Edits to a nanobody against Azovibrio restrictus acylphosphatase

The target is acylphosphatase from Azovibrio restrictus.

Target sequence: MKSETMHLLISGLVQGVGYRASLQREATARHIEGWVRNLASGQVEALVCGTPFAIDSLLDWARQGPPGARVDEIGCEPSSASVPPGYGFQVHPSP

Starting nanobody, numbered sequentially along the chain: QVQLQESGGGLVQAGGSLRLTCALSERRFRNYTLGWFRQPPGKEREFVASLGPTGYLAHYTDSVKGRFTISRDNAENTLYLQMNSLKTEDTAVYYCAAARLGREFTAETIDYWGQGTQVTVSS

Computed backbone of the complex, before any changes:
Amino acid sequence: MKSETMHLLISGLVQGVGYRASLQREATARHIEGWVRNLASGQVEALVCGTPFAIDSLLDWARQGPPGARVDEIGCEPSSASVPPGYGFQVHPSP
Amino acid sequence: QVQLQESGGGLVQAGGSLRLTCALSERRFRNYTLGWFRQPPGKEREFVASLGPTGYLAHYTDSVKGRFTISRDNAENTLYLQMNSLKTEDTAVYYCAAARLGREFTAETIDYWGQGTQVTVSS
Repeated sequence: MKSETMHLLISGLVQGVGYRASLQREATARHIEGWVRNLASGQVEALVCGTPFAIDSLLDWARQGPPGARVDEIGCEPSSASVPPGYGFQVHPSP
Repeated sequence: QVQLQESGGGLVQAGGSLRLTCALSERRFRNYTLGWFRQPPGKEREFVASLGPTGYLAHYTDSVKGRFTISRDNAENTLYLQMNSLKTEDTAVYYCAAARLGREFTAETIDYWGQGTQVTVSS
């Protein structure tokens, strides 16, 4: 089973509602590695690496998000970026 | 404006099979949930199946599970619905549908609809 890497850009009321911490938990539960961070634009950005099934499953959750979130759109693009094995799923600082 | 064009409908005996095809004119559907709805005679359009953006996680309404299979060919930009063990209650106009990722996949949130293809299952 082959891993894929996807770059996500999540728009809406997604900051200040526990979205990053919740995404970290949901990604970890699905054995997805990568990172998530807030952007100055108000969006949440993530890099997710895992099996296609796991990524689709994560995205099913991500369109709802935690209580208090309102997700308006998720941009999802294949990425050639690499995530080292064993990296886990980390919350990164805002750039 | 994105065009979705269904084909493969027709008249089939109960127990038979059909394969619906949806040609997607838009080349980039990575940001979309794709799927199928149907409208039985005299009823509202109802959800049949959807497929996540990677093309691997499918969801089905209960009445078609085990009989229908949704799939996509990302290289050919085509969505399929394989319908096996057809029943008369599967008679409907079938619609290909696309919604931007981040929206629920419901009739009210669909961004693009196909024109529909008639499937008629006779006893």

Every structure and binding outcome described here comes from computational prediction, and none is measured.

The first round makes the edit T33D in the binder's CDR1, with the starting nanobody as the template. Modelling suggests poorer binding to the target. T33 hydrogen-bonds to R63 on a target helix. Aspartate could in principle pair with that arginine, yet the variant has no reliable docked structure, so a complementary charge does not appear to be enough.

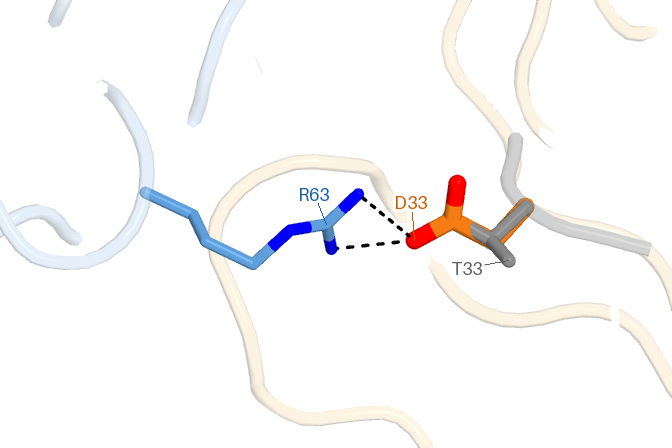
T33D is shown with target R63, with the old side chain in gray, the new one in orange and target residues in blue. Throughout, dashed lines are the polar contacts of just the one model drawn; the discussion ignores those that don't recur across predictions.

The next round evaluates G55K in CDR2. This binder is predicted to bind more weakly than the template. G55 only grazes target D56, and with lysine the binder cannot be placed with confidence. A long side chain may not fit this turn, even beside an acidic partner.

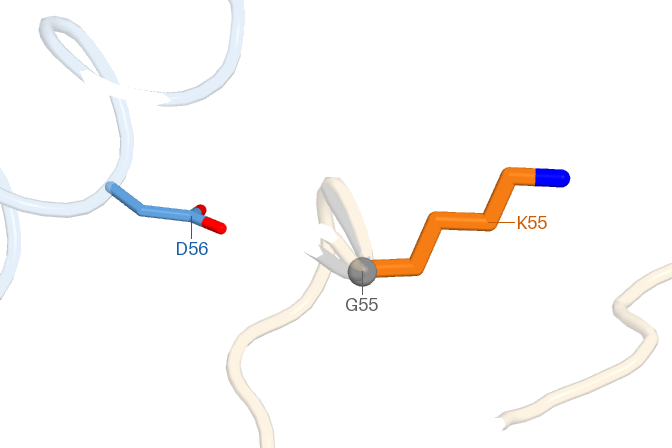
G55K is shown with target D56.

The T33A variant is set against the template, and its predicted binding is inferior. Alanine removes the hydroxyl available for hydrogen bonding to target R63, and no dependable complex emerges.

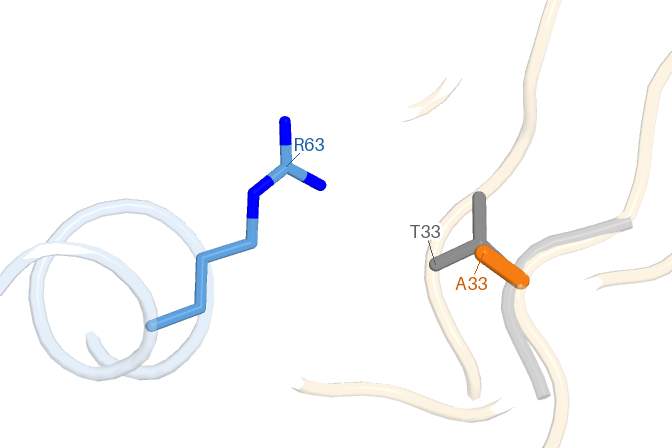
T33A is shown with target R63.

With R103N in CDR3, the binder is predicted to hold the target more tightly, and this variant becomes the template. R103 hydrogen-bonds to target R63 through its backbone, whereas N103 hardly touches it. Its neighbours adjust: binder L101 trades a backbone hydrogen bond with target I74 for one to R63, and binder E104 gains a hydrogen bond to target Q64. The benefit may come from this resettling of the loop, or from removing a positive charge near R63.

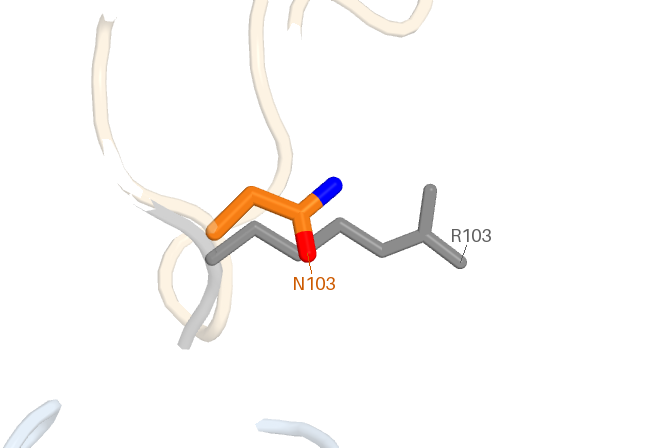
R103N is shown with no target residue close enough to be drawn.

Modelling G52Y in CDR2 suggests poorer binding. G52 has only marginal contact with target D56, while tyrosine packs against D56, L59 and D60 and hydrogen-bonds to D60 and R63. Binder L57 and L101 gain packing on target D60 and L59, respectively. However, L57 leaves target S57, and the hydrogen bonds from binder H59 to D60 and from L101 to R63 disappear. The ring seems to displace more valuable interactions than it adds.

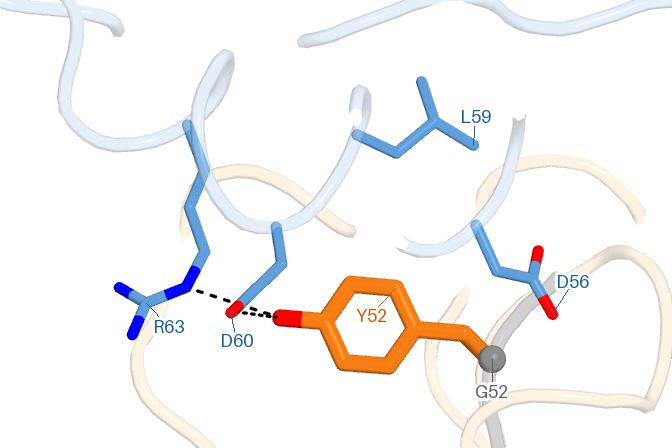
G52Y is shown with target D56, L59, D60 and R63.

The following round evaluates T33I, and this binder is expected to bind more weakly than the template. Isoleucine keeps threonine's branching but is larger and cannot hydrogen-bond to target R63. Its position on the target is left uncertain.

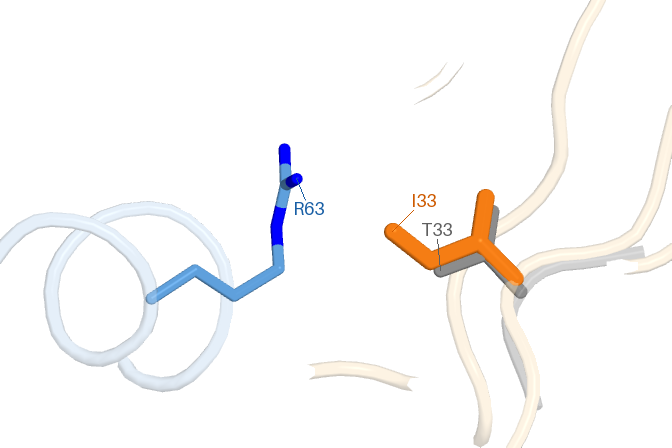
T33I is shown with target R63.

When the CDR2 variant Y56L is set against the template, its computed binding is far inferior. Y56 packs on target M1, P52 and F53, and its backbone hydrogen-bonds to D56. Leucine yields no trustworthy complex, which suggests that hydrophobicity alone cannot replace a flat ring against the proline and phenylalanine.

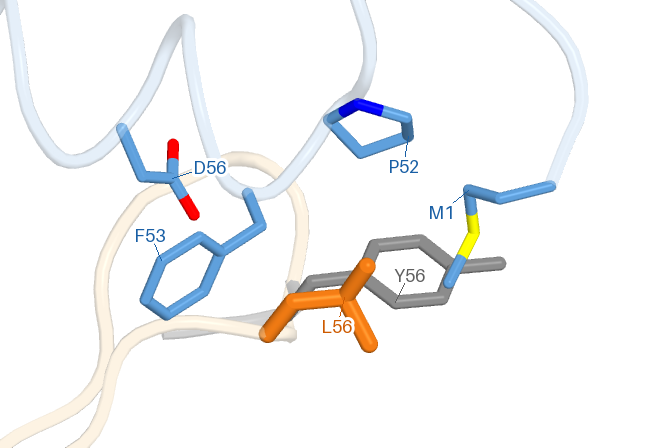
Y56L is shown with target M1, P52, F53 and D56.

With Y56F, the binder is predicted to bind about as tightly as the template, which keeps Y56. Phenylalanine preserves the packing on target M1, P52 and F53 and the backbone bond to D56. Taken with the leucine result, this indicates that the ring matters and the hydroxyl is dispensable.

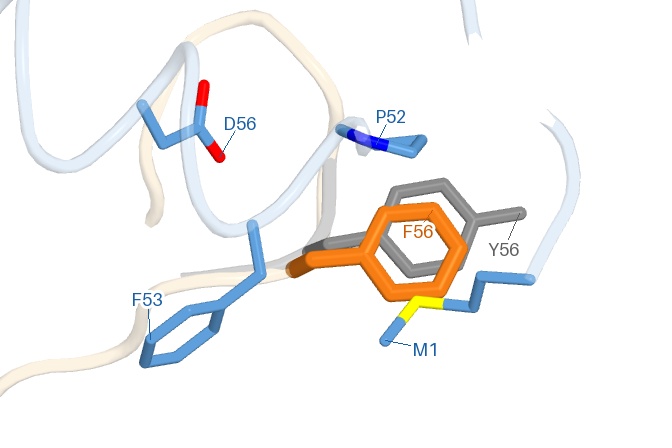
Y56F is shown with target M1, P52, F53 and D56.

Modelling L57I in CDR2 suggests much poorer binding. L57 rests against F53, D56 and S57 of the target helix and makes a backbone hydrogen bond to D56. The isomer does not dock convincingly, perhaps because branching next to the backbone spoils a close fit.

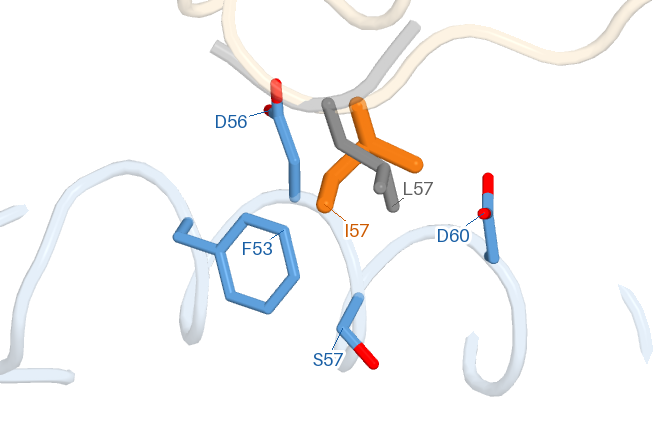
L57I is shown with target F53, D56, S57 and D60.

L57F is evaluated next, and this binder is predicted to bind far more weakly than the template. A ring might be expected to suit target F53, but no reliable arrangement replaces the leucine contacts. The space along the helix may not accommodate a broader, rigid side chain.

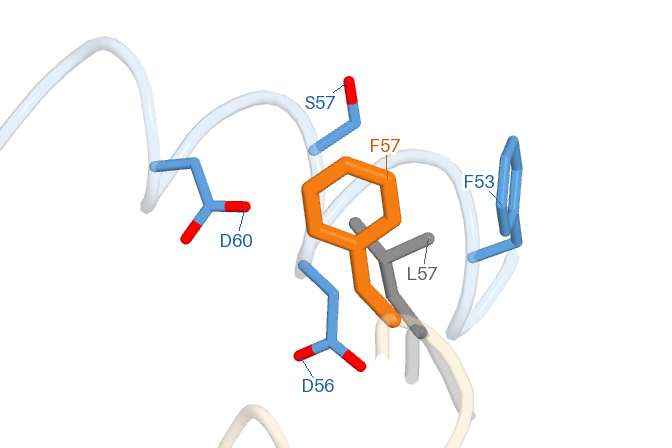
L57F is shown with target F53, D56, S57 and D60.

The L57R variant is compared with the template, and its predicted binding is far inferior. Although target D56 and D60 offer negative charges nearby, the binding geometry is unresolved. The substitutions at this position together point to a need for leucine's particular shape.

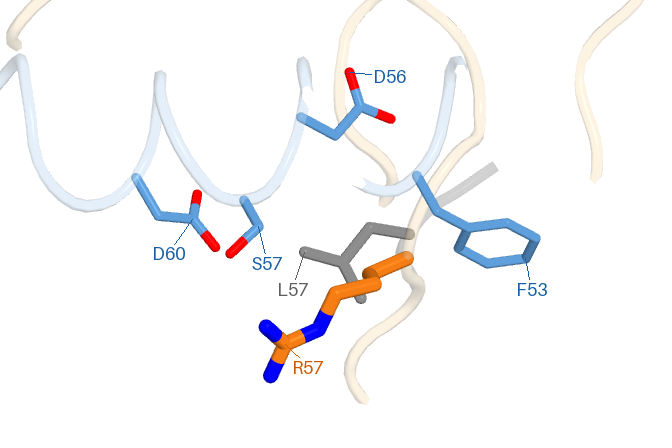
The L57R variant is laid onto the earlier design's pose, with target F53, D56, S57 and D60.

With G55A, the binder is expected to bind much less tightly. In the current template, the G55 backbone hydrogen-bonds to target D56, and adding just a methyl group leaves no credible complex. Since lysine is also disfavored, the turn probably needs either the lack of a side chain or a backbone conformation that glycine adopts most easily.

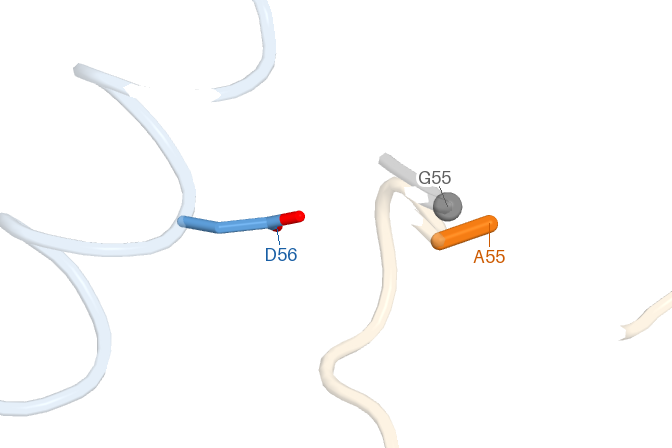
G55A is shown with target D56.

Modelling A99P in CDR3 suggests much poorer binding. A99 has no consistent contact with the target, and the proline variant cannot be positioned reliably, so contacts do not explain the result. Proline may distort the base of the loop.

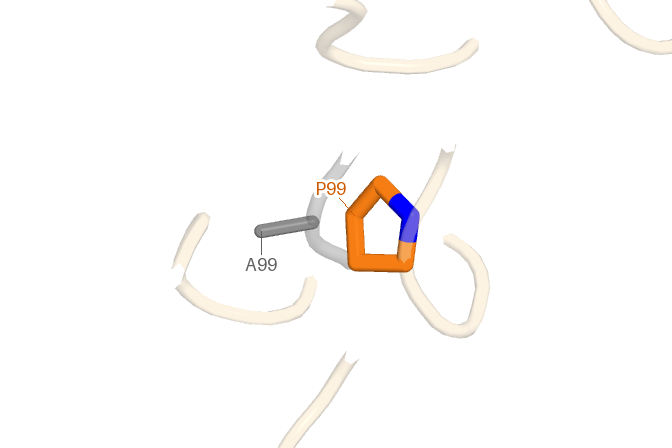
A99P is shown with no target residue close enough to be drawn.

Another round evaluates N31K in CDR1. This binder is predicted to bind more weakly than the template. N31 hydrogen-bonds to the target C76 backbone in the starting design, though here it only skims the strand from I74 to E77. Lysine gives no settled complex despite the nearby acidic E77, and these light contacts do not show why.

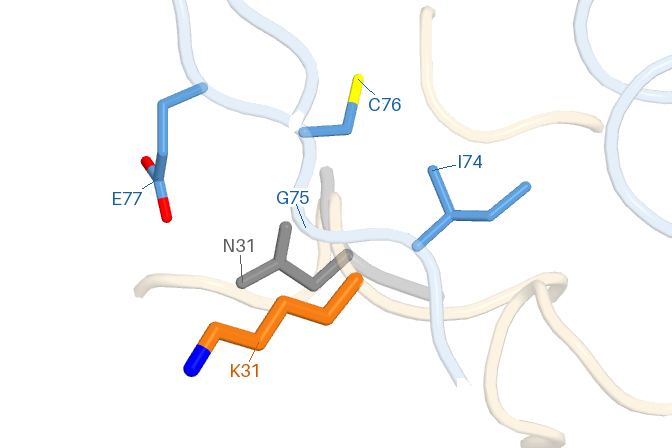
N31K is shown with target I74, G75, C76 and E77.

Set against the template, the T33V variant has far inferior computed binding. Valine nearly matches threonine in shape but lacks the hydroxyl that can bond to target R63, and its docking is uncertain. With the aspartate, alanine and isoleucine results, this suggests a need for a small, uncharged polar side chain.

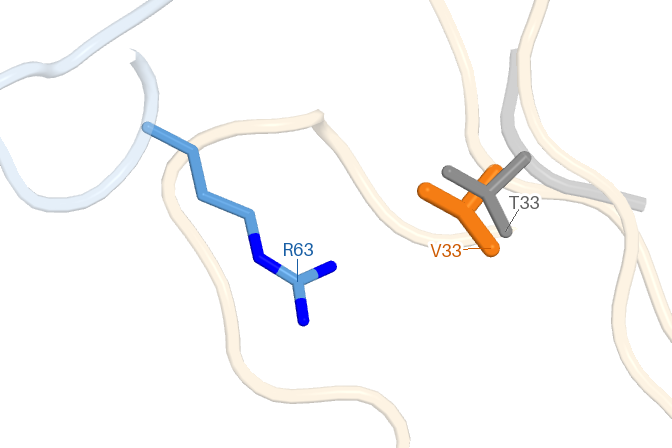
T33V is shown with target R63.

With G102A in CDR3, the binder is predicted to bind more tightly, and the edit joins R103N in the template. G102 lies loosely beside target R63 and the strand from V71 to I74, whereas A102 packs on V71 and E73. The methyl group probably fills a small gap, and it may also steady the loop.

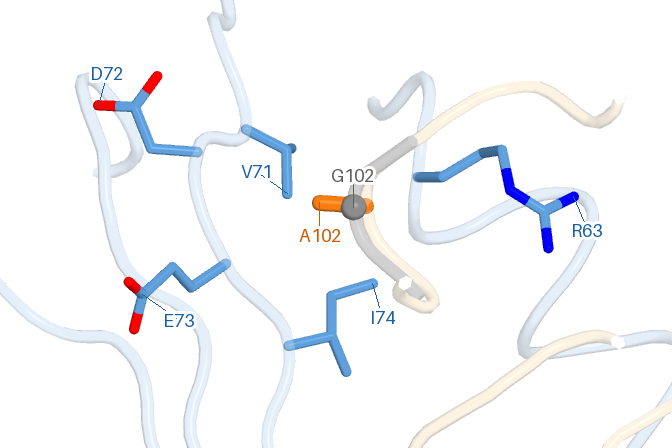
G102A is shown with target R63, V71, D72, E73 and I74.

Modelling R30W in CDR1 suggests much better binding, and this edit is also carried forward. R30 packs only on target P78. W30 spreads across M6, C76, E77 and P78 and hydrogen-bonds to the C76 backbone. The indole appears well suited to these strands, offering both a broad nonpolar face and a hydrogen-bond donor.

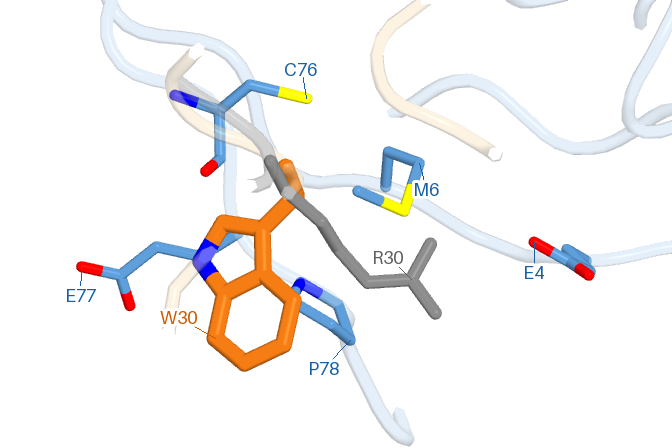
R30W is shown with target E4, M6, C76, E77 and P78.

W30Q is then evaluated, and this binder is expected to bind far more weakly than the template, so W30 stays. Glutamine still packs on target C76 and P78 but loses M6, E77 and the hydrogen bond. Like arginine, it is flexible and polar, and apparently cannot cover the patch as the indole does.

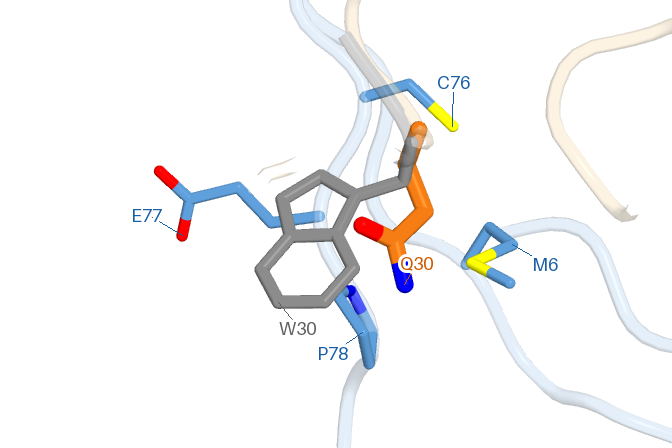
W30Q is shown with target M6, C76, E77 and P78.

The best design overall carries R30W, G102A and R103N. It is predicted to bind far better than the starting nanobody, and its interface is modelled with confidence.

Final sequence: QVQLQESGGGLVQAGGSLRLTCALSERRFWNYTLGWFRQPPGKEREFVASLGPTGYLAHYTDSVKGRFTISRDNAENTLYLQMNSLKTEDTAVYYCAAARLANEFTAETIDYWGQGTQVTVSS

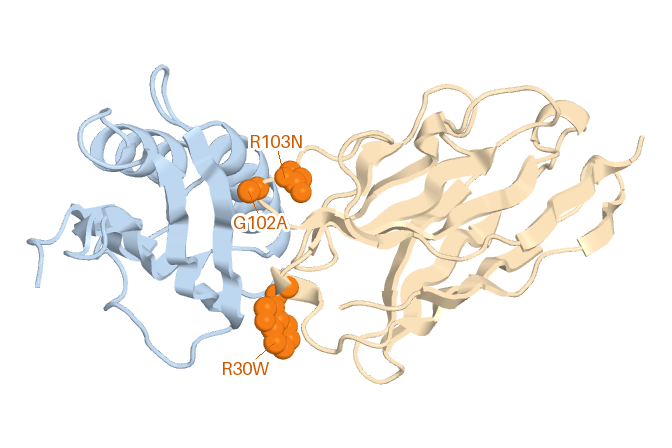
The final complex is shown with the target in pale blue, the binder in pale orange and the side chains that differ from the start as orange spheres.

The predictions favor a binder that grips the target helix from P52 to Q64 together with the adjacent strands. On the helix, CDR2 centres on target D56, which hydrogen-bonds to binder T54 and to the backbones of Y56 and L57. Binder P53 packs on target L59, and H59 hydrogen-bonds to D60. This loop does best with an aromatic ring at 56 against target P52 and F53, leucine at 57, and glycine at 52 and 55. In CDR3, the backbones of L101 and N103 bond to target R63, and E104 bonds to Q64, with asparagine preferred to arginine at 103.

On the strands, the predictions favor tryptophan at binder position 30 over target M6 and C76 to P78, asparagine at 31 beside the C76 backbone, and alanine at 102 against V71 to E73, with L101 packing on I74. Threonine remains the preferred residue at 33, although its bond to R63 is not among the final model's contacts. The predictions argue against proline at 99, nonpolar replacements for T33, added bulk at the CDR2 glycines and reshaping of L57. They also caution against relying on an opposite charge nearby, since T33D, G55K, L57R and N31K all weaken predicted binding.